# Fitting a minibinder to the lectin domain of SNAI

The target was the ricin B-type lectin domain of SNAI, a ribosome-inactivating protein from elder (Sambucus nigra).

Target sequence: VEPLVTFIVGYKQMCLRENGENNFVWLEDCVLNRVQQEWALYGDGTIRVNSNRSLCVTSEDHEPSDLIVILKCEGSGNQRWVFNTNGTISNPNAKLLMDVAQRDVSLRKIILYRPTGNPNQQWITT

Starting binder, 81 residues: SRSEPESELAALIRRAARSVRRGPLKRGRLAAIYFYAAEAGISDEELRRRAVENGVVSEEDWPKFKERLEAAQREFERLPQ

This is the structural model for those sequences.
């Protein structure tokens, strides 16, 4: 089954962007056809860099306020994500959500944080 | 998630103190510590004091730890425009 290729749009209509292996995920203005903003959503729960599907969105330490990074896919819960019907993206092992740090898009930082119900934890695939 | 950078830093340091018993802190945690210290206006010297007092790192090992904090931030800053 083919993965779903998508943009991931969040707070203030900005998009998740990869910056290469071993680097952090950013939030930035959405740019049509920008390959760094394209993600392949796999049935195993991984969110992969579409231009290099051996790379996965990863939570390393599973603690609140930790920054999310891109690492080689390893098949662990560190790289398992659930897109929930309420608009959140969770890592079930961490029991935390993808969150735009400080509700401040100028900082570009994407973290894990406890559920707050705030708009900086809302995401849409497109 | 934004509220109290000082409060977030304090929580991160307490959690880091627990985590180091199991192994070295990873880059996402290191970057978070550095980020919130900067947002709170905490000097490197004050961060050292807090990290040592809370058991995150020994006084002797602080220079290596600071290098790891800076490396984690450089990975983030190295990413261009």

The site included target strands bearing F24, W26, V69 and Y113, an acidic loop from E60 to L67, and a stretch from D99 to K109. All structures and outcomes here are unverified predictions from a model, not measurements. Each step mutated the working design, meaning the best binder so far.

## Helix 2 and its surroundings

Our calculations indicated that F35E, in binder helix 2, disfavored complex formation. It exchanged an aromatic ring for a negative charge, but neither the starting design nor the variant could be placed reliably on the target, so contacts offered no explanation.

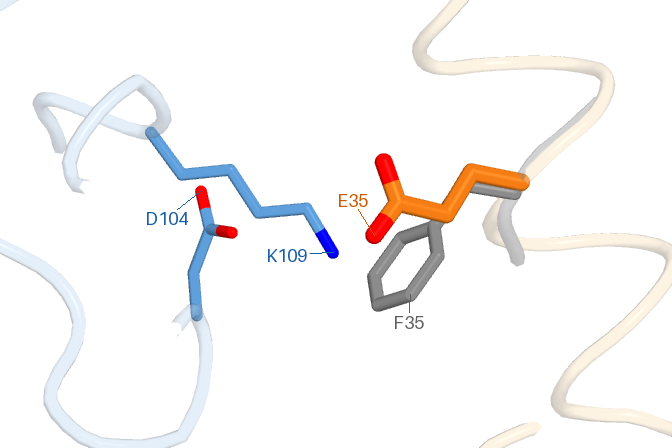
F35E near target D104 and K109, with the old binder overlaid on the new pose; old side chains are gray, new ones orange and target residues blue. In every panel, a dashed line is a polar contact in that particular model; the text counts only contacts that most of the models share.

Making R27P/Y36F, both in helix 2, also sent predicted binding down. Proline can strain a helix and phenylalanine lacks tyrosine's hydroxyl, but with both placements uncertain, the cause stayed open.

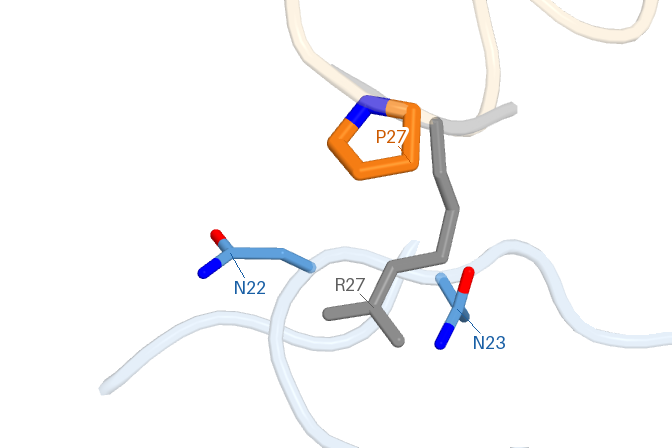
R27P near target N22 and N23, with the old binder overlaid on the new pose.

Incorporating R27L/E39Q/R74A boosted predicted affinity, and a credible binding arrangement emerged. In helix 2, L27 settled against target F24 and V69, while Q39 grazed target Q102 and L107. A74, in helix 4, made no lasting contact. Leucine on a greasy patch was an appealing explanation, though no mutation was tested alone. This became the working design.

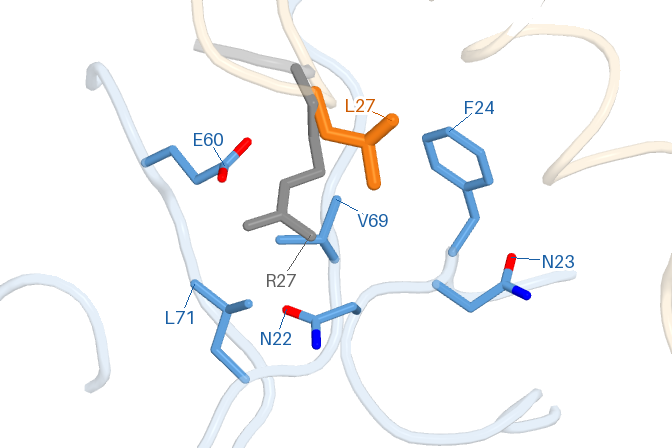
R27L among target N22, N23, F24, E60, V69 and L71.

## The N-terminus and the target's D99–K109 stretch

In modelled binding, S3H/F35Y/Q39Y lost out to the working design. Binder S3 had hydrogen-bonded through its backbone to target Q102, F35 had rested on target A101, L107 and K109, and Q39 had sat at the fringe. The variant had no dependable placement. All three side chains grew, so crowding was one possibility.

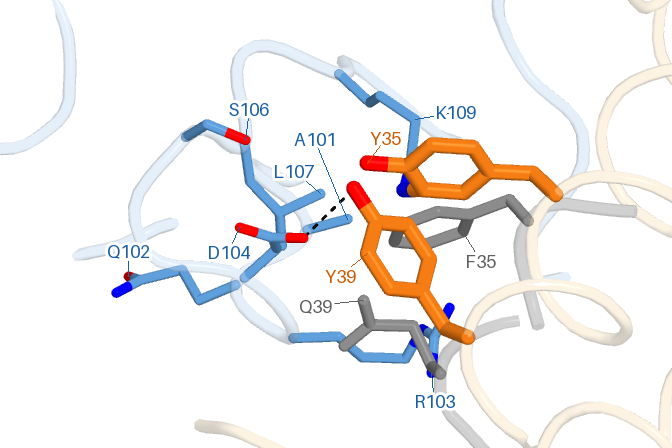
F35Y and Q39Y beside target A101, Q102, L107 and K109.

With S1F/F35Y, predicted affinity fell steeply, and the placement again became uncertain. Binder S1 had hydrogen-bonded to target D99, Q102 and R103 and lain against Y113. Phenylalanine probably suited that polar niche poorly, although the hydroxyl added at binder position 35 could also have been responsible.

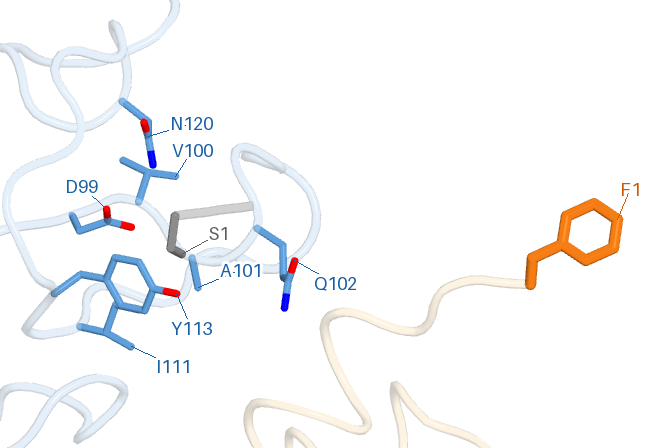
S1F near target D99, Q102 and Y113, with the variant overlaid on the earlier pose.

## Helix 4 and the contacts across the site

According to the model, E75Q greatly increased binding. The helix 4 glutamate had only brushed target N23 and F24. Glutamine nestled against both and hydrogen-bonded to the backbone of N22, plausibly because its neutral amide can donate a hydrogen bond and is easier to bury. Elsewhere, binder R29 gained contact with target D66, while S1 gave up some of its interactions with D99, Q102 and Y113. The mutation was kept.

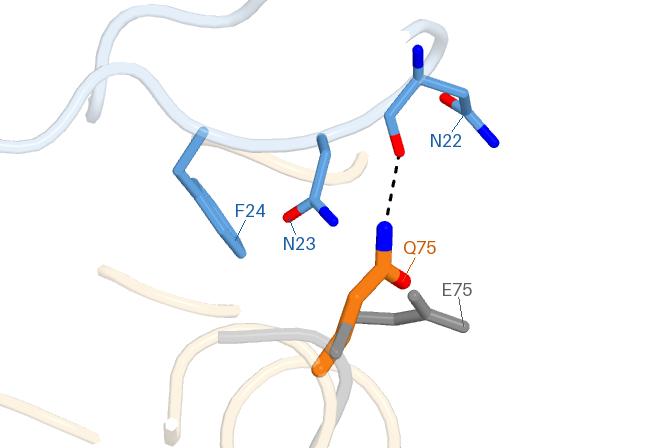
E75Q beside target N22, N23 and F24.

The calculations indicated that E8V/K26P/F35I strongly disfavored the complex. Binder E8, in helix 1, had hydrogen-bonded to target S65 and Y113, which a valine side chain cannot do. The loop residue K26 had leaned on target E60, and F35 had covered Q102, L107 and K109. The variant could not be positioned reliably, and any of these changes might have contributed.

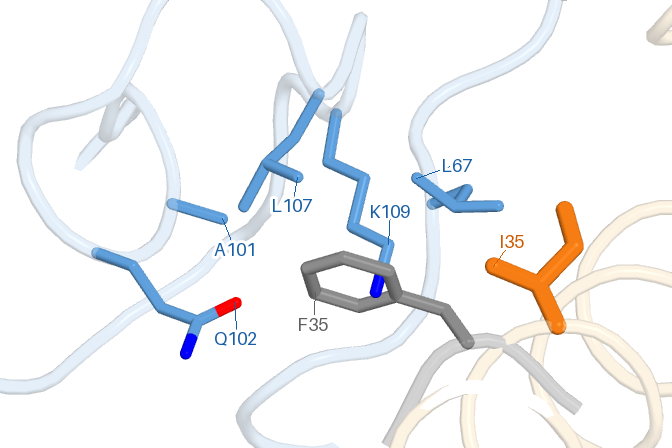
F35I among target L67, A101, Q102, L107 and K109.

Making Q75H in the binder cut predicted binding sharply and left its placement in doubt. Histidine can donate hydrogen bonds too, but its shorter, stiffer side chain perhaps could not reach the target's N22 backbone while fitting against N23 and F24 as glutamine had.

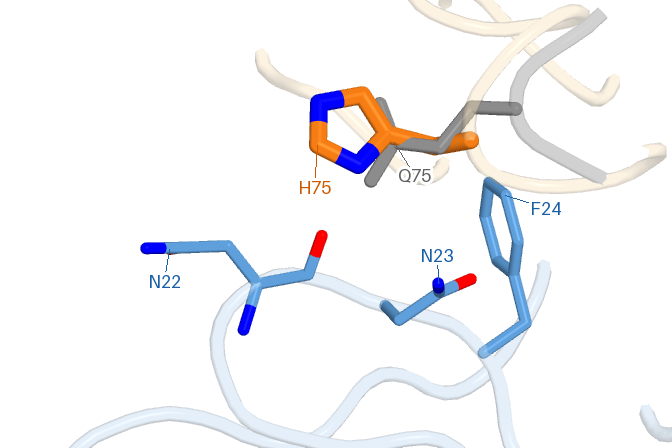
Q75H beside target N22, N23 and F24.

## Facing the acidic loop

Introducing R29D in helix 2 greatly reduced predicted affinity. The arginine had lain against target E63 and D66, forming a salt bridge with D66. No trustworthy arrangement remained with aspartate, which the acidic loop presumably repelled.

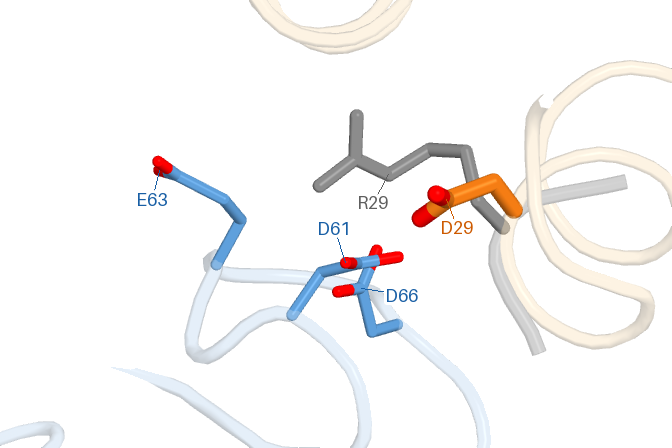
R29D near target D61, E63 and D66, with the variant overlaid on the earlier pose.

Against the working design, R29K/L79P held a large advantage in modelled binding. Lysine kept the positive charge and extended the salt bridging from target D66 to D61 and E63. In the binder's tail, L79 had made no consistent contact, whereas proline rested on target N19 and W26, a good match for its small nonpolar ring. Binder S1 also recovered its backbone hydrogen bond to target D99. Either mutation could have driven the gain, and both were carried forward.

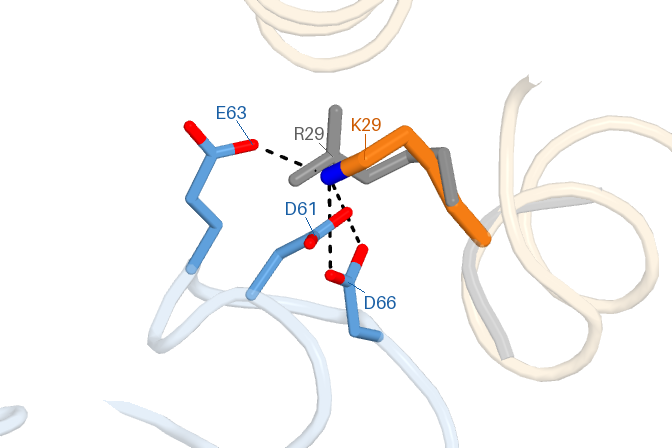
R29K beside target D61, E63 and D66.

With R15D, computed affinity dropped a long way. This helix 1 arginine had stretched along target E63 and P64 and hydrogen-bonded to the P64 backbone. Aspartate lost that bond and put a negative charge beside E63, a likely source of repulsion. Binder K29 also lost its salt bridge to target D61, and S3 its backbone bond to Q102.

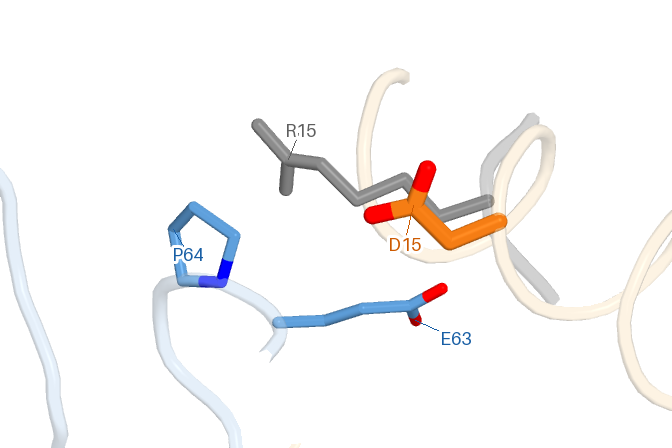
R15D beside target E63 and P64.

## Between the acidic loop and Q102

The model had R22G/Y36N decreasing binding. Binder R22, in helix 1, had only skimmed target E63, and glycine made no stable contact. Y36 had rested on target S65, while the smaller asparagine merely brushed Q102. The binder's N-terminal residues also lost contacts with target D99, Q102 and R103. Lost aromatic surface or a helix loosened by glycine could have been the cause.

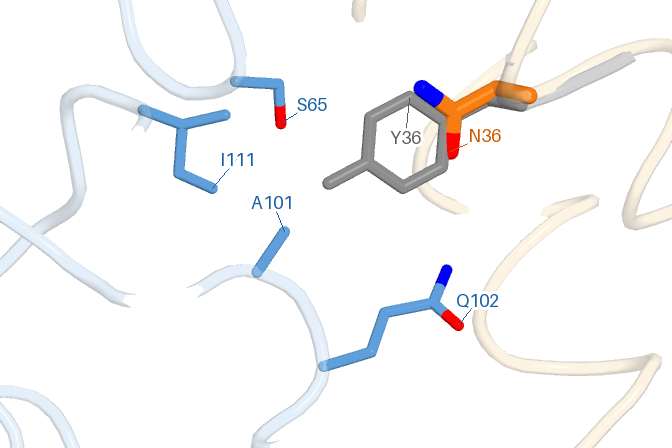
Y36N among target S65, A101, Q102 and I111.

Our calculations indicated that F35E, now tried in the working design, strongly disfavored complex formation. Phenylalanine had spanned target A101, Q102, L107 and K109. Glutamate touched only K109, forming a salt bridge, and the same N-terminal contacts were lost. An ion pair apparently could not replace a ring covering this partly nonpolar patch.

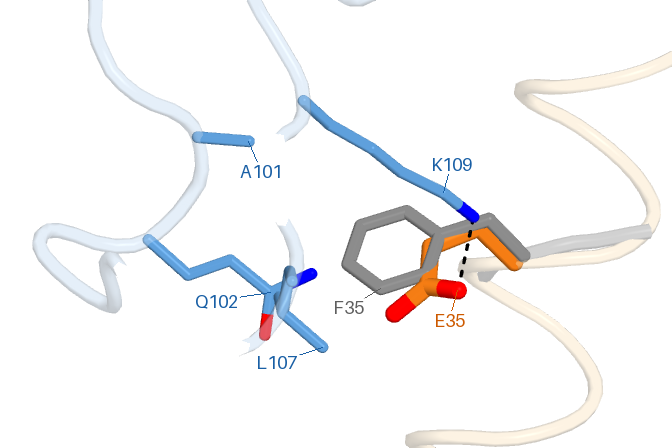
F35E beside target A101, Q102, L107 and K109.

Making P5S/F35V/Q75R sent predicted binding far down. In helix 1, serine found a hydrogen bond to target Q102 where proline had made no regular contact. However, V35 reached only target K109, and R75 kept the bond to the N22 backbone without glutamine's fit against N23 and F24. Binder L27, Y36 and Q39 gained contacts while the N-terminus shed some. The thinner packing at 35 and 75 may have outweighed the gains.

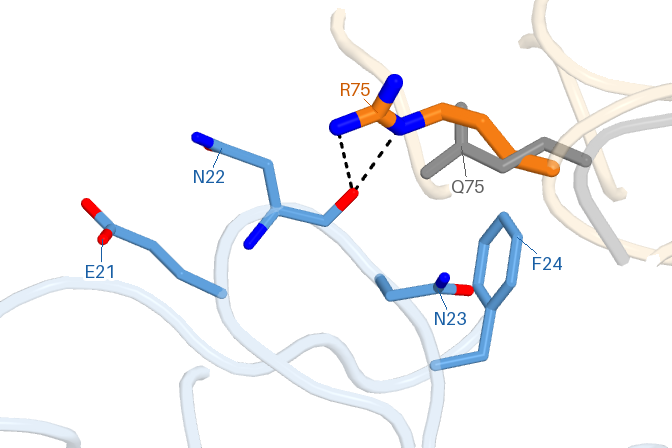
Q75R beside target E21, N22, N23 and F24.

## Along the binder's N-terminal half

Incorporating S1W/R2N/E8V lowered expected affinity substantially. Neither W1 nor N2 held on to the target, so S1's hydrogen bonds to D99 and Q102 disappeared, as did R2's like-charge contact with target R103. V8 only grazed target S65 and Y113, where glutamate had hydrogen-bonded. Binder L27 gained contact with target N22, but S3 lost its backbone bond to Q102 and F76 left L67. Dismantling the polar network probably cost more than any relief from repulsion.

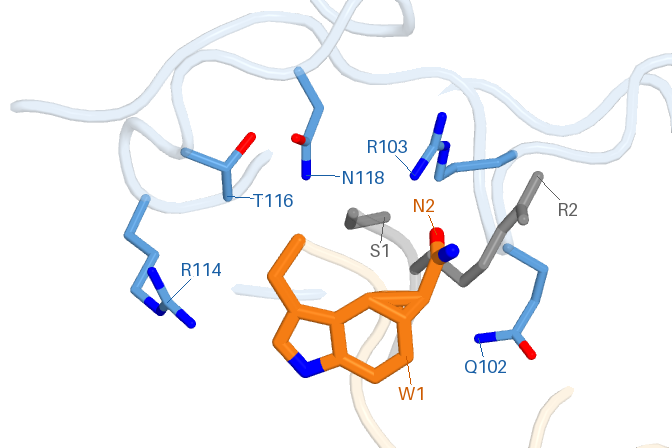
S1W and R2N near target Q102, R103 and R114, with the old binder overlaid on the new pose.

G28P/K29E/Q75R trailed the working design by a wide margin in modelled binding, with no convincing placement. Binder G28, early in helix 2, had hydrogen-bonded through its backbone to target E60 and L67, and proline lacks the backbone NH for such a role. K29E reversed the charge facing the acidic loop, and Q75R again replaced the amide beside target N22. Each was a plausible liability.

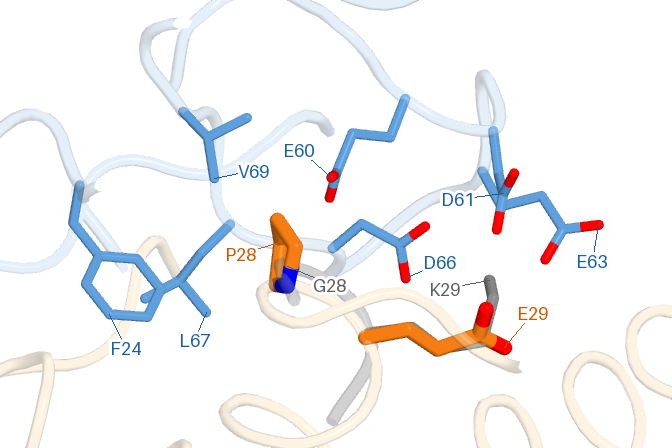
G28P and K29E near target E60, D61, E63, D66 and L67, with the variant overlaid on the earlier pose.

With L12F, predicted affinity fell markedly. The helix 1 leucine had lightly touched target P64 and D66, while phenylalanine pressed against S65. Binder F35, Y36 and Q39 picked up contacts, but the N-terminus lost interactions with target D99, Q102 and R103. The larger ring may have shifted the binder away from those anchors.

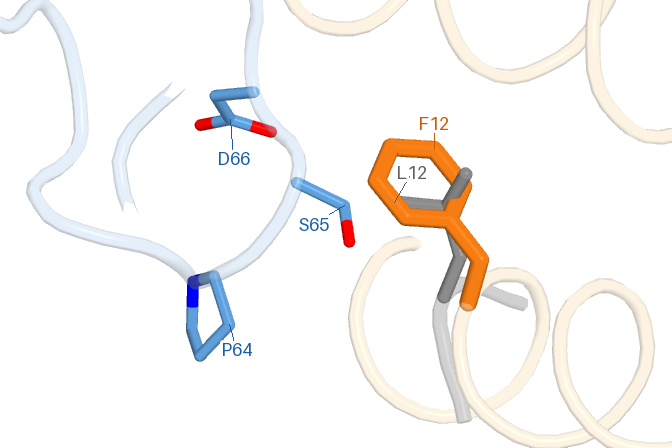
L12F beside target P64, S65 and D66.

## What this target wants

The best design carried R27L/R29K/E39Q/R74A/E75Q/L79P. Its predicted binding was far better than the starting design's, and its interface was modelled with confidence.

Final sequence: SRSEPESELAALIRRAARSVRRGPLKLGKLAAIYFYAAQAGISDEELRRRAVENGVVSEEDWPKFKERLEAAQAQFERPPQ

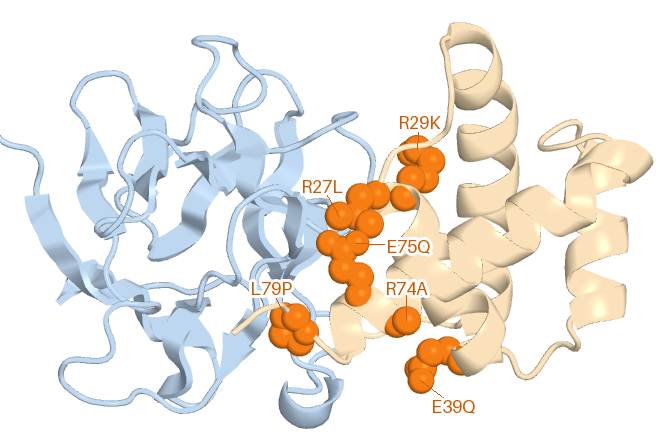
The final complex, with the target pale blue, the binder pale orange and side chains that differ from the start as orange spheres.

The predictions favored nonpolar binder side chains over the target's greasy patches: L27 on F24 and V69, F35 on A101 and L107, and P79 on W26. Binder A31 and F76 also covered target F24 and L67, though neither was varied. At binder position 75, glutamine's neutral amide did better than glutamate or histidine.

Opposite the acidic loop, the model preferred positive side chains at binder positions 15 and 29, accompanied by K26 and the backbone bonds of G28. Toward target D99, Q102 and Y113, the favored design kept small polar serines at binder positions 1 and 3 and a hydrogen-bonding glutamate at 8, although these were only changed in combinations.

The predictions argued most directly against negative charge at binder positions 15, 29 and 35, and against extra bulk at 12. Large aromatics at position 1 and proline at 28 also looked risky. New contacts elsewhere did not rescue variants that loosened the N-terminus while also disturbing the packing at 12 or 35.